An arginine on one of the target's helices marked out this binding site: long, positively charged and able to donate hydrogen bonds, it sat beside a run of threonines, leucines and alanine. The target was a death-on-curing family toxin from a type II toxin-antitoxin system of Weissella cibaria, and the binder was a nanobody.

Target sequence: MSQVKYLTAAEVLHLNETAIATLGGGNAGVQSPRAFDVVITQPQQIVFGQEMYPTIWLKAAYMMQQIVKTPVFVDGSKRTAMLVVQTFLTANGYDPRQIFLKMYRRLRLK

Starting nanobody: QVQLVETGGGLVQPGGSLRLSCTASGFTFNSKFLTWYRQAPGKQRELVAVIITIINQINYTDSVRGRFTISRDNTKNMVYLQMNSLKPEDTAVYYCNVNYDDSWGQGTQVTVSS

Predicted starting complex, target first:
């Protein structure tokens, strides 16, 4: 059966650029290269032979939380997180409409 | 206001083919997700196929992979769903959608029956 399709660093940066273009202002780009690398690599992390984020939903939630709560990008963090999660879920055959609103609302309340 | 019109549905025998079309007023260059959904009687609407325009990738739900093909024509502002090897379980009303928006057209009925 198919393995999880992870977004590349180039794809995630492109999503940030798209988010900035849609906002009509702000600066695209990575503010913290280390935080950016963690967003790309952490969802795939295996420790002692076990996935740290064993479901697609935990992987998506991790990426959304880190992009929103950490200064990964110069600007556009919330919109970038939305696009990253929508793209990641969609690329893996999931319908983001069913989970995205729950994830987005939880982050906004906090 | 975005308006979506789905056409091309009909009654076909198992193994047959149909091509659905979607015309959207207000389709723009910044469309990020172009999708087809379907809703069978008594079931919730489900995602069938998607073009992820910003990374140039296409995906399908497992039950239609290899049988259905989503495509678009940017010059005509149209999205298509080519459905081959149709099965009775494909019977549903089919809807297109843009950017996972809450705007829906009337849909087009596809019925696969002998």
């Amino acid at each position: 059966m198919s393995q999880v399709k992870y977004l590349t660093a180039a794809e995630v940066l492109h999503l940030n650029e798209t988010a900035i273009a849609t906002l009509g202002g702000g600066n695209a780009g990575v503010q913290s290269p280390r935080a950016f690398d963690v967003v790309i690599t952490q969802p795939q992390q295996i420790v002692f032979g076990q996935e740290m984020y064993p479901t697609i939903w935990l992987k998506a939630a991790y990426m959304m939380q880190q992009i929103v709560k950490t200064p990964v990008f110069v600007d556009g963090s919330k919109r970038t997180a939305m696009l990253v999660v929508q793209t990641f879920l969609t690329a893996n055959g999931y319908d983001p409409r069913q989970i995205f609103l729950k994830m987005y609302r939880r982050l906004r309340l906090k | 206001q975005v308006q979506l019109v789905e056409t091309g549905g009909g009654l076909v025998q198992p193994g047959g083919s149909l091509r659905l079309s979607c015309t959207a007023s207000g389709f723009t260059f910044n469309s990020k997700f172009l999708t087809w959904y379907r809703q069978a009687p008594g079931k919730q609407r489900e995602l069938v196929a998607v073009i992820i325009t910003i990374i140039n990738q296409i995906n399908y739900t497992d039950s239609v992979r290899g049988r259905f093909t989503i495509s678009r024509d940017n010059t005509k502002n149209m999205v298509y769903l080519q459905m081959n090897s149709l099965k009775p379980e494909d019977t549903a009303v089919y809807y297109c959608n843009v950017n996972y928006d809450d705007s829906w057209g009337q849909g087009t009925q596809v019925t696969v029956s002998s």

Residues are numbered sequentially along each chain, without an antibody numbering scheme. At the start, the binder's CDR3 loop and framework Y37 gathered around that arginine, target R97. CDR1 and CDR2 covered helical surface around target T18, T87 and T90.

Each trial made one mutation in the reference, meaning the best design up to that point. All structures and binding outcomes here were computed, and none was measured.

## Trial 1: I55R

Modeling suggested that, upon I55R in CDR2, the binder roughly retained its affinity for the target. The isoleucine had rested against target E11 and T87. Arginine formed a salt bridge with E11 and touched A91 instead of T87, while binder Q57 also picked up contact with A91. The charges were complementary, but the pairing brought no clear benefit here, and the starting design remained the reference.

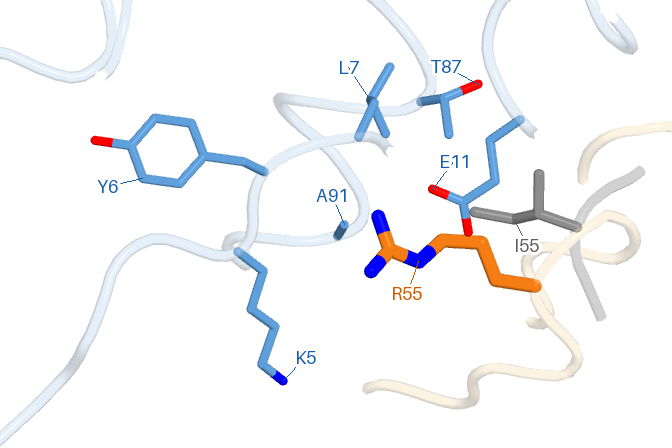
I55R near target E11, T87 and A91, with the old side chain in gray, the new one in orange and target residues in blue. Only one of the repeated predictions is pictured each time, with dashes for its possible hydrogen bonds; the description keeps to bonds found in a majority of the models.

## Trial 2: Y100A

Note on Y100A in CDR3: predicted binding stayed about level. The tyrosine had hydrogen-bonded to target T90, leaned on P96 and R97, and bonded to R97 through its backbone. With alanine, the nanobody adopted a different pose, in which position 100 touched target H14. The tie therefore compared two arrangements and said little about the tyrosine's worth in the original one. The mutation was not kept.

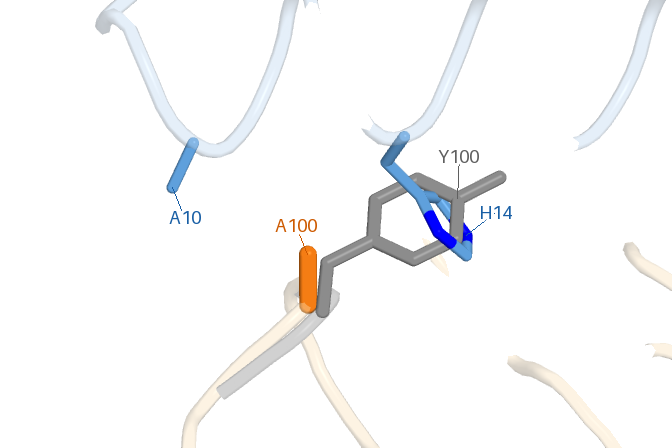
Y100A near target A10 and H14, with the old binder overlaid on the new pose.

## Trial 3: I52Y

Per the model, I52Y in CDR2 probably lowered affinity by a large margin. The isoleucine had sat against target T90 and A91, and with tyrosine no reliable binding arrangement emerged. Those small target residues let a binder approach the helix closely, so an aromatic ring may simply have had no room. Isoleucine stayed.

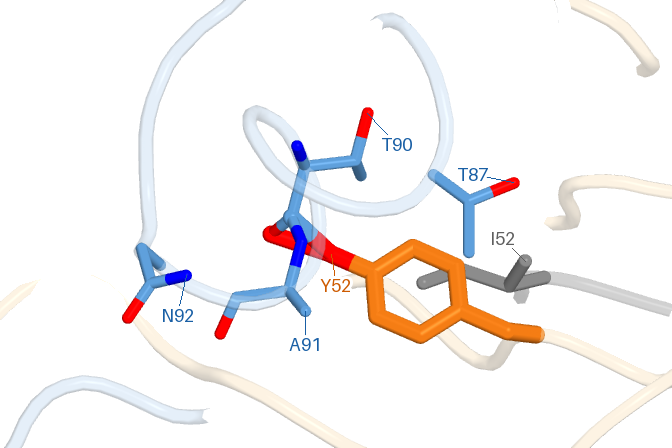
I52Y beside target T87, T90, A91 and N92.

## Trial 4: D101Q

Next to the reference, the CDR3 variant D101Q was predicted to bind worse. Aspartate and glutamine both hydrogen-bonded to target R97 through the backbone, which any side chain leaves in place. The mutation removed a negative charge and lengthened the side chain, but the contacts did not explain the decline. It was dropped.

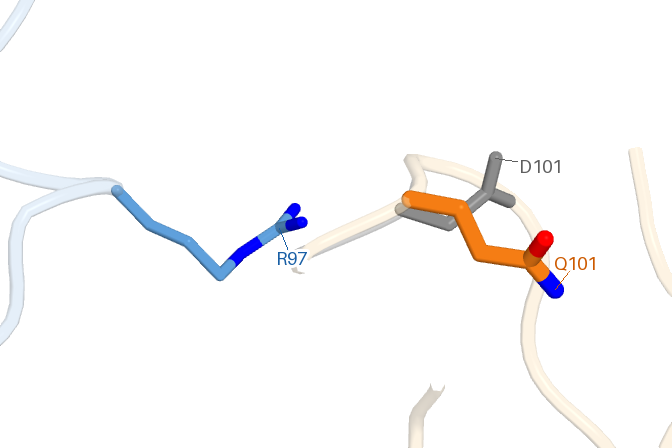
D101Q beside target R97.

## Trial 5: I52V

Following I52V, the binder was expected to bind far more weakly. Valine is only one carbon shorter than the isoleucine that had met target T90 and A91, yet the complex again could not be modeled with confidence. With both a larger and a smaller residue faring badly, this spot appeared to need a closely matched hydrophobic shape. The reference was unchanged.

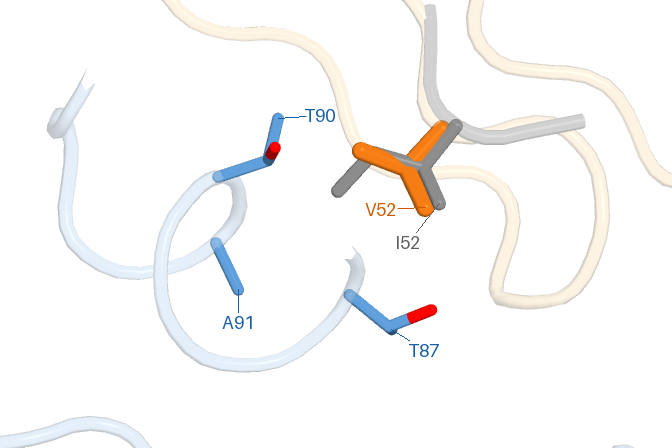
I52V beside target T87, T90 and A91.

## Trial 6: K32L

Modeling suggested that, upon K32L in CDR1, the binder gained affinity. Lysine and leucine both lay against target T18 and L83, a largely nonpolar patch. Leucine plausibly covered it without the cost of bringing a charge into greasy surroundings. Elsewhere, binder Y37 gained a hydrogen bond to target R97, and binder Q57 settled against target A91 and bonded to its backbone. K32L became part of the reference.

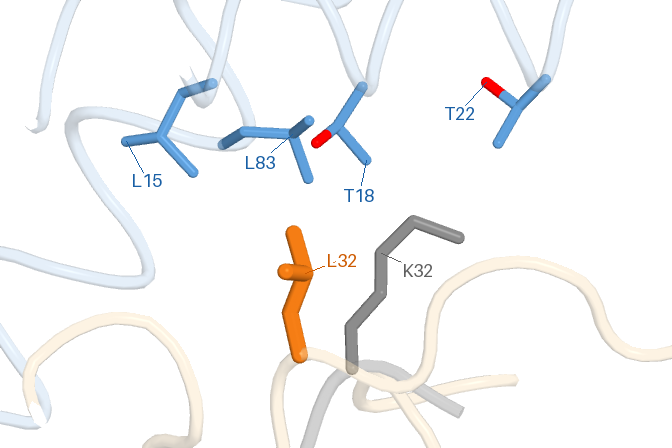
K32L among target L15, T18, T22 and L83.

## Trial 7: Y100W

Note on Y100W: computed binding went down. Tryptophan preserved the tyrosine's contacts with target Q86, P96 and R97, including the backbone bond, but touched T90 without hydrogen-bonding to it. Binder F33 and V50 both lost their contact with T90. The larger ring may have crowded its neighbors off that threonine, and it was not retained.

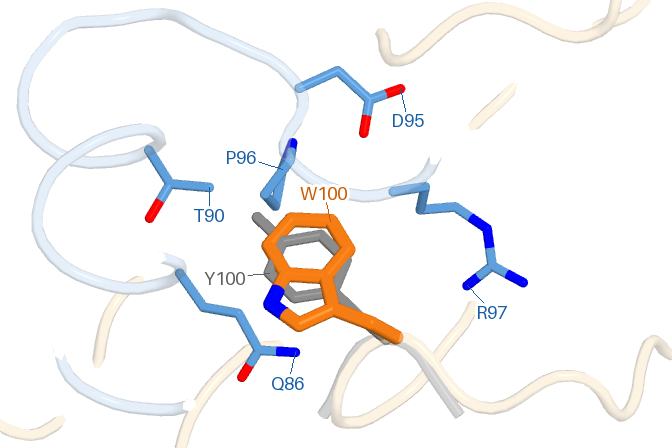
Y100W among target Q86, T90, D95, P96 and R97.

## Trial 8: D102N

Per the model, D102N in CDR3 probably did little to alter affinity. The aspartate's salt bridge to target R97 became a hydrogen bond from asparagine, which has a similar shape and no charge. A neutral polar partner seemed enough for the arginine at this position. With no gain, the reference kept D102.

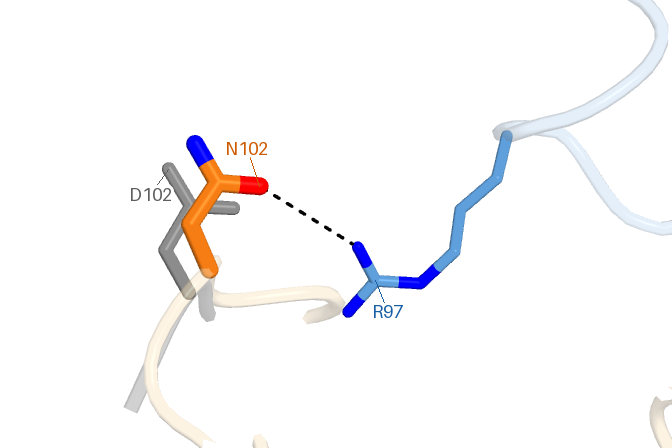
D102N beside target R97.

## Trial 9: L32Y

Next to the reference, the L32Y variant was predicted to bind about equally well. Tyrosine covered target T18 and L83 as leucine had, and also reached T22. The patch apparently accepted either an aliphatic or an aromatic uncharged residue, with no reward for the longer reach. Leucine stayed.

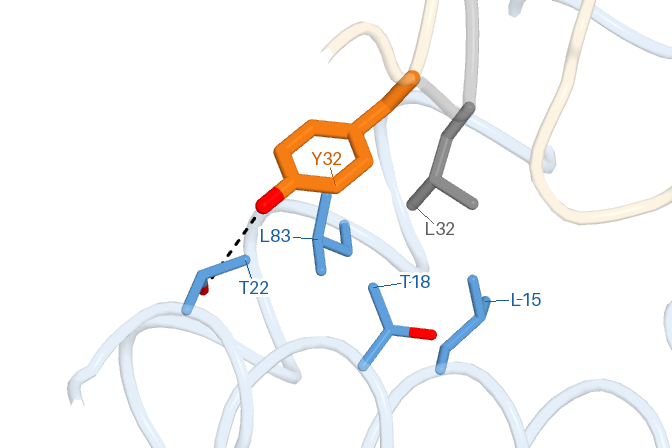
L32Y among target L15, T18, T22 and L83.

## Trial 10: D101Y

Following D101Y, the binder was expected to bind about as strongly as before. The backbone hydrogen bond to target R97 survived and the ring found no partner, while binder N97 lost its own bond to that arginine. Since tyrosine is also neutral, lost charge alone was an unlikely explanation for the earlier glutamine result. D101 was left in place.

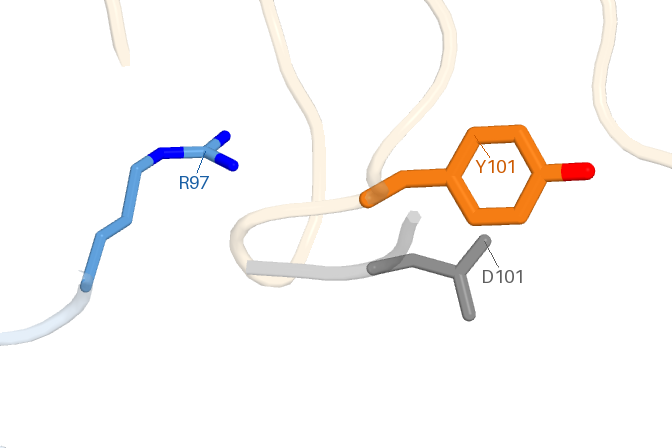
D101Y beside target R97.

## Trial 11: N99W

Modeling suggested that, upon N99W in CDR3, the binder lost affinity. The asparagine had only grazed target Q86, and tryptophan made no lasting contact with the target.

The surroundings changed more. Binder F33 reached target P96 and binder Y100 reached target F100, but Y100 lost its hydrogen bond to target T90, and binder Y37 and N97 lost theirs to target R97. The bulky ring may have disturbed the loop while contributing nothing itself. It was discarded.

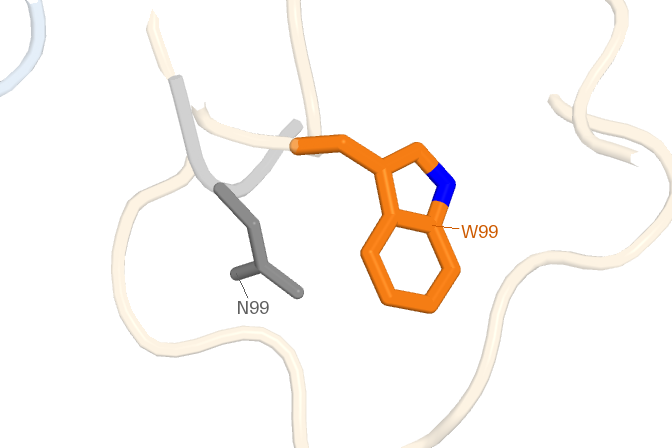
N99W with the old binder overlaid on the new pose and no target residue near enough to draw.

## Trial 12: F33Y

Note on F33Y in CDR1: predicted binding fell. Phenylalanine had nestled against target Q86, T87 and T90. Tyrosine added hydrogen bonds to T87 and to the backbone of L83 and T87, but gave up T90, and binder Q57 came away from target A91. Accommodating the hydroxyl may have pulled the ring from its best position, a reminder that new hydrogen bonds need not pay for lost packing. F33 remained.

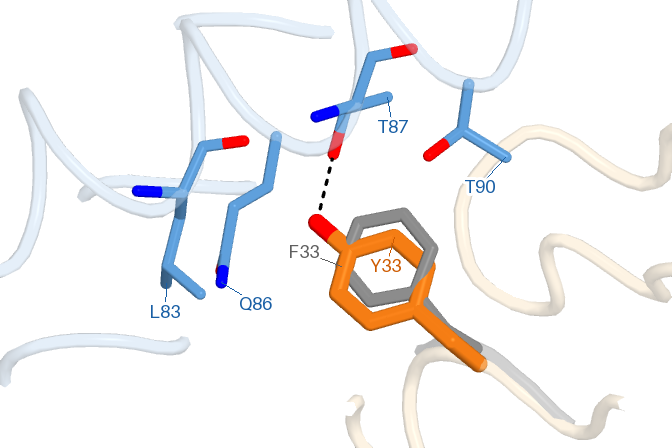
F33Y among target L83, Q86, T87 and T90.

## Trial 13: I55R

Per the model, I55R, now made alongside K32L, probably boosted affinity. In this reference the isoleucine touched only target E11. Arginine kept that contact and added a salt bridge, while binder L32 gained contact with target L15.

The same mutation had been neutral in trial 1, and the backgrounds differed only by K32L. One reading is that the isoleucine no longer had a contact with target T87 to give up, so the charge pair came at less cost. I55R was carried forward.

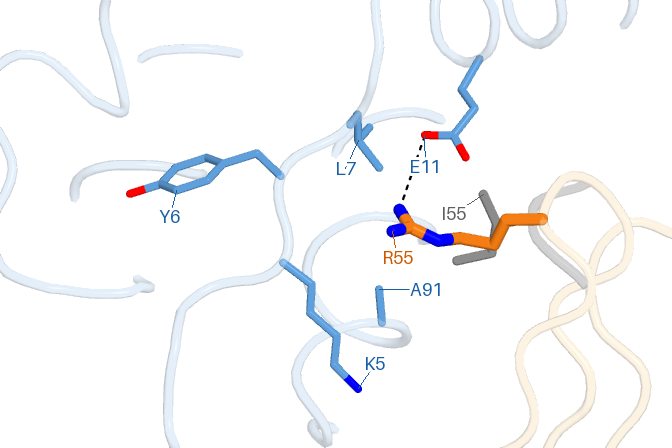
I55R near target K5, Y6, L7, E11 and A91.

## Trial 14: Y100W

Next to the updated reference, the Y100W variant was predicted to bind far worse. Tryptophan touched target Q86, T90 and P96 and kept the backbone bond to R97, but lost the tyrosine's hydrogen bond to T90 and its packing against R97. Binder Y37 also stopped resting on target D95, although binder R55 gained contact with target A91. A second decline strengthened the suspicion that tryptophan was too bulky here, and it was set aside.

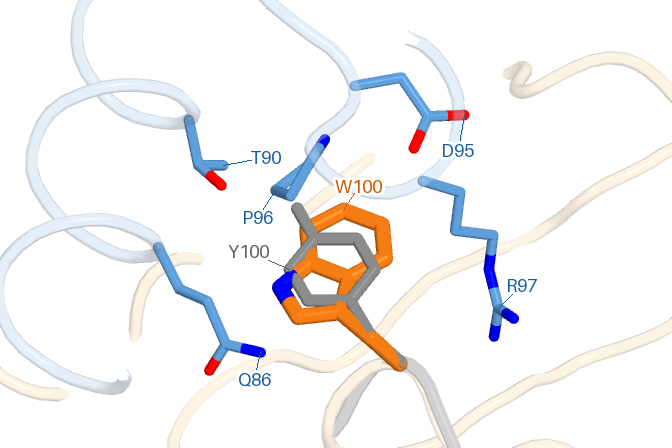
Y100W among target Q86, T90, D95, P96 and R97.

## Trial 15: Y100A

Following Y100A, this time with L32 and R55 present, the binder was expected to bind more strongly. Alanine touched only target P96, giving up the tyrosine's interactions with T90 and R97. Binder Y37 and N97 lost their hydrogen bonds to target R97 too, but binder F33 now reached P96.

Removing the ring may have let F33 seat more fully. The gain also suggested that tryptophan's trouble had been its size more than the missing T90 bond. Unlike in trial 2, the nanobody stayed on the same patch, and Y100A joined the reference.

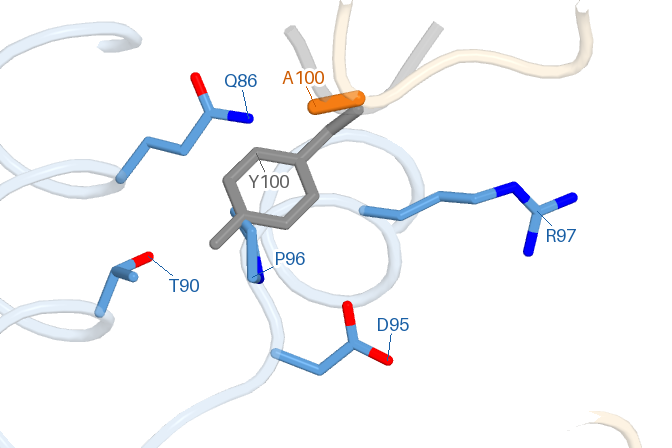
Y100A among target Q86, T90, D95, P96 and R97.

## Trial 16: F29L

Modeling suggested that, upon F29L in CDR1, the binder's affinity was about unchanged. Neither phenylalanine nor leucine made a persistent contact with the target. Exchanging one hydrophobic residue for another away from the contact surface apparently mattered little, and F29 was kept.

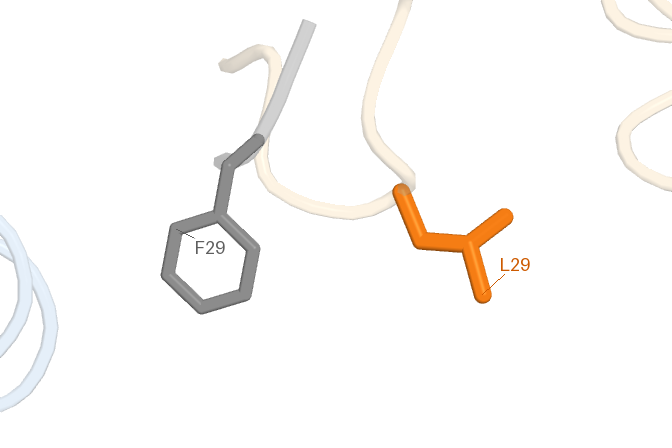
F29L with the old binder overlaid on the new pose and no target residue near enough to draw.

## Trial 17: F33L

Note on F33L: computed binding dropped sharply. Phenylalanine had spanned target Q86, T87, T90 and P96, and leucine held all of these except T87. Gains elsewhere did not compensate: binder Y37 and R55 bonded to the backbones of target R97 and Y6, respectively, and binder L47 touched target P96. Together with F33Y, this suggested that the site suited a broad, flat ring with no polar tip. Phenylalanine stayed.

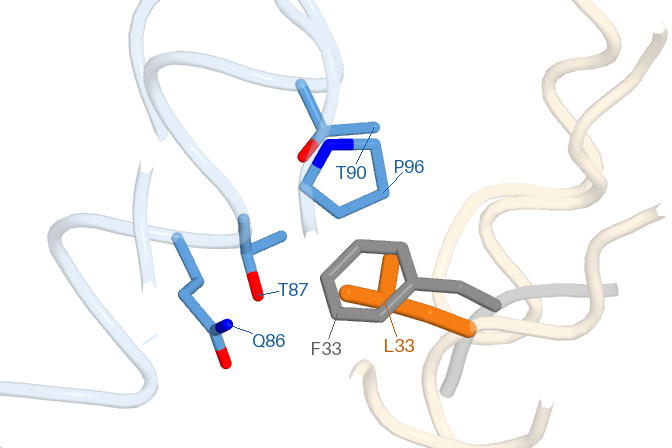
F33L among target Q86, T87, T90 and P96.

## Trial 18: D101A

Per the model, D101A probably left affinity about the same. The backbone hydrogen bond to target R97 persisted. Binder A100 gained a backbone bond and packing with R97, and binder R55 bonded to the backbone of target Y6, to no net advantage. Position 101 seemed to act mainly through its main chain, leaving the glutamine result unexplained. The mutation was not adopted.

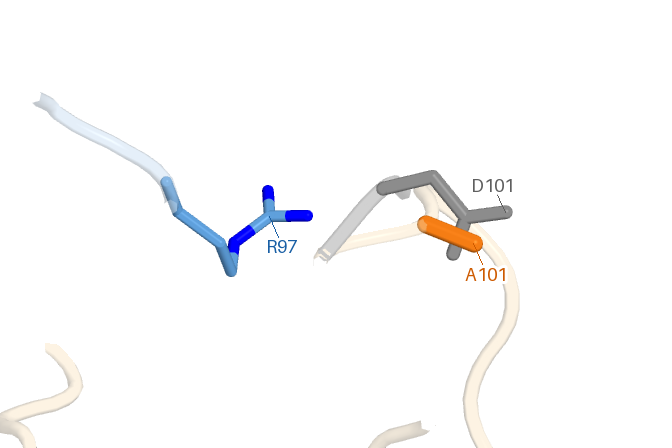
D101A beside target R97.

## What this target wanted

The best design overall came from trial 15 and carried K32L, I55R and Y100A. It had a confidently modeled interface and was predicted to bind far better than the starting nanobody.

Final nanobody: QVQLVETGGGLVQPGGSLRLSCTASGFTFNSLFLTWYRQAPGKQRELVAVIITIRNQINYTDSVRGRFTISRDNTKNMVYLQMNSLKPEDTAVYYCNVNADDSWGQGTQVTVSS

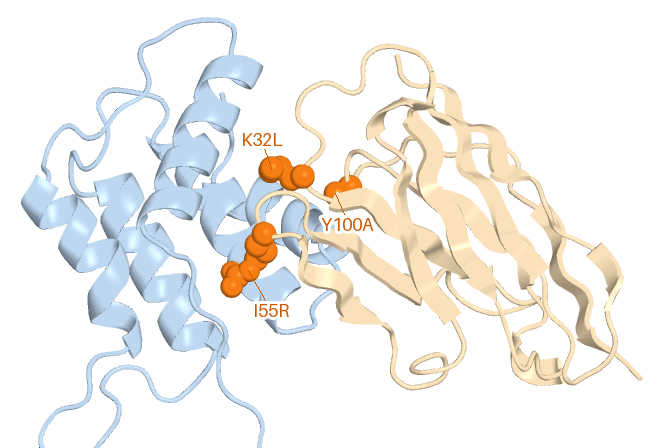
The final complex, with the target in pale blue, the binder in pale orange and the side chains that differ from the start as orange spheres.

The predictions favored a closely fitted nonpolar center. Binder F33 lay across target Q86, T87, T90 and P96, and binder I52 sat against target T90 and A91. Neither tolerated the replacements tried, even conservative ones. Beside them, position 32 did best with an uncharged residue, leucine or tyrosine, over target T18 and L83.

Around that center, the predictions favored arginine at binder position 55 to pair with target E11, and a small alanine at position 100 beside target P96. Both gains depended on context, appearing only after other mutations were in place. Target R97 was held by the backbone of binder 101 and by a polar side chain at 102, either aspartate or asparagine. Binder Y37 and L47 against target D95, and binder V50, I54, Q57, N59 and W104, completed the interface, though none was varied.

The predictions argued against tryptophan at binder positions 99 and 100, glutamine at 101, lysine at 32, and changes to the size or polarity of F33 and I52. On this surface, they favored a snug fit over extra bulk or extra hydrogen bonds.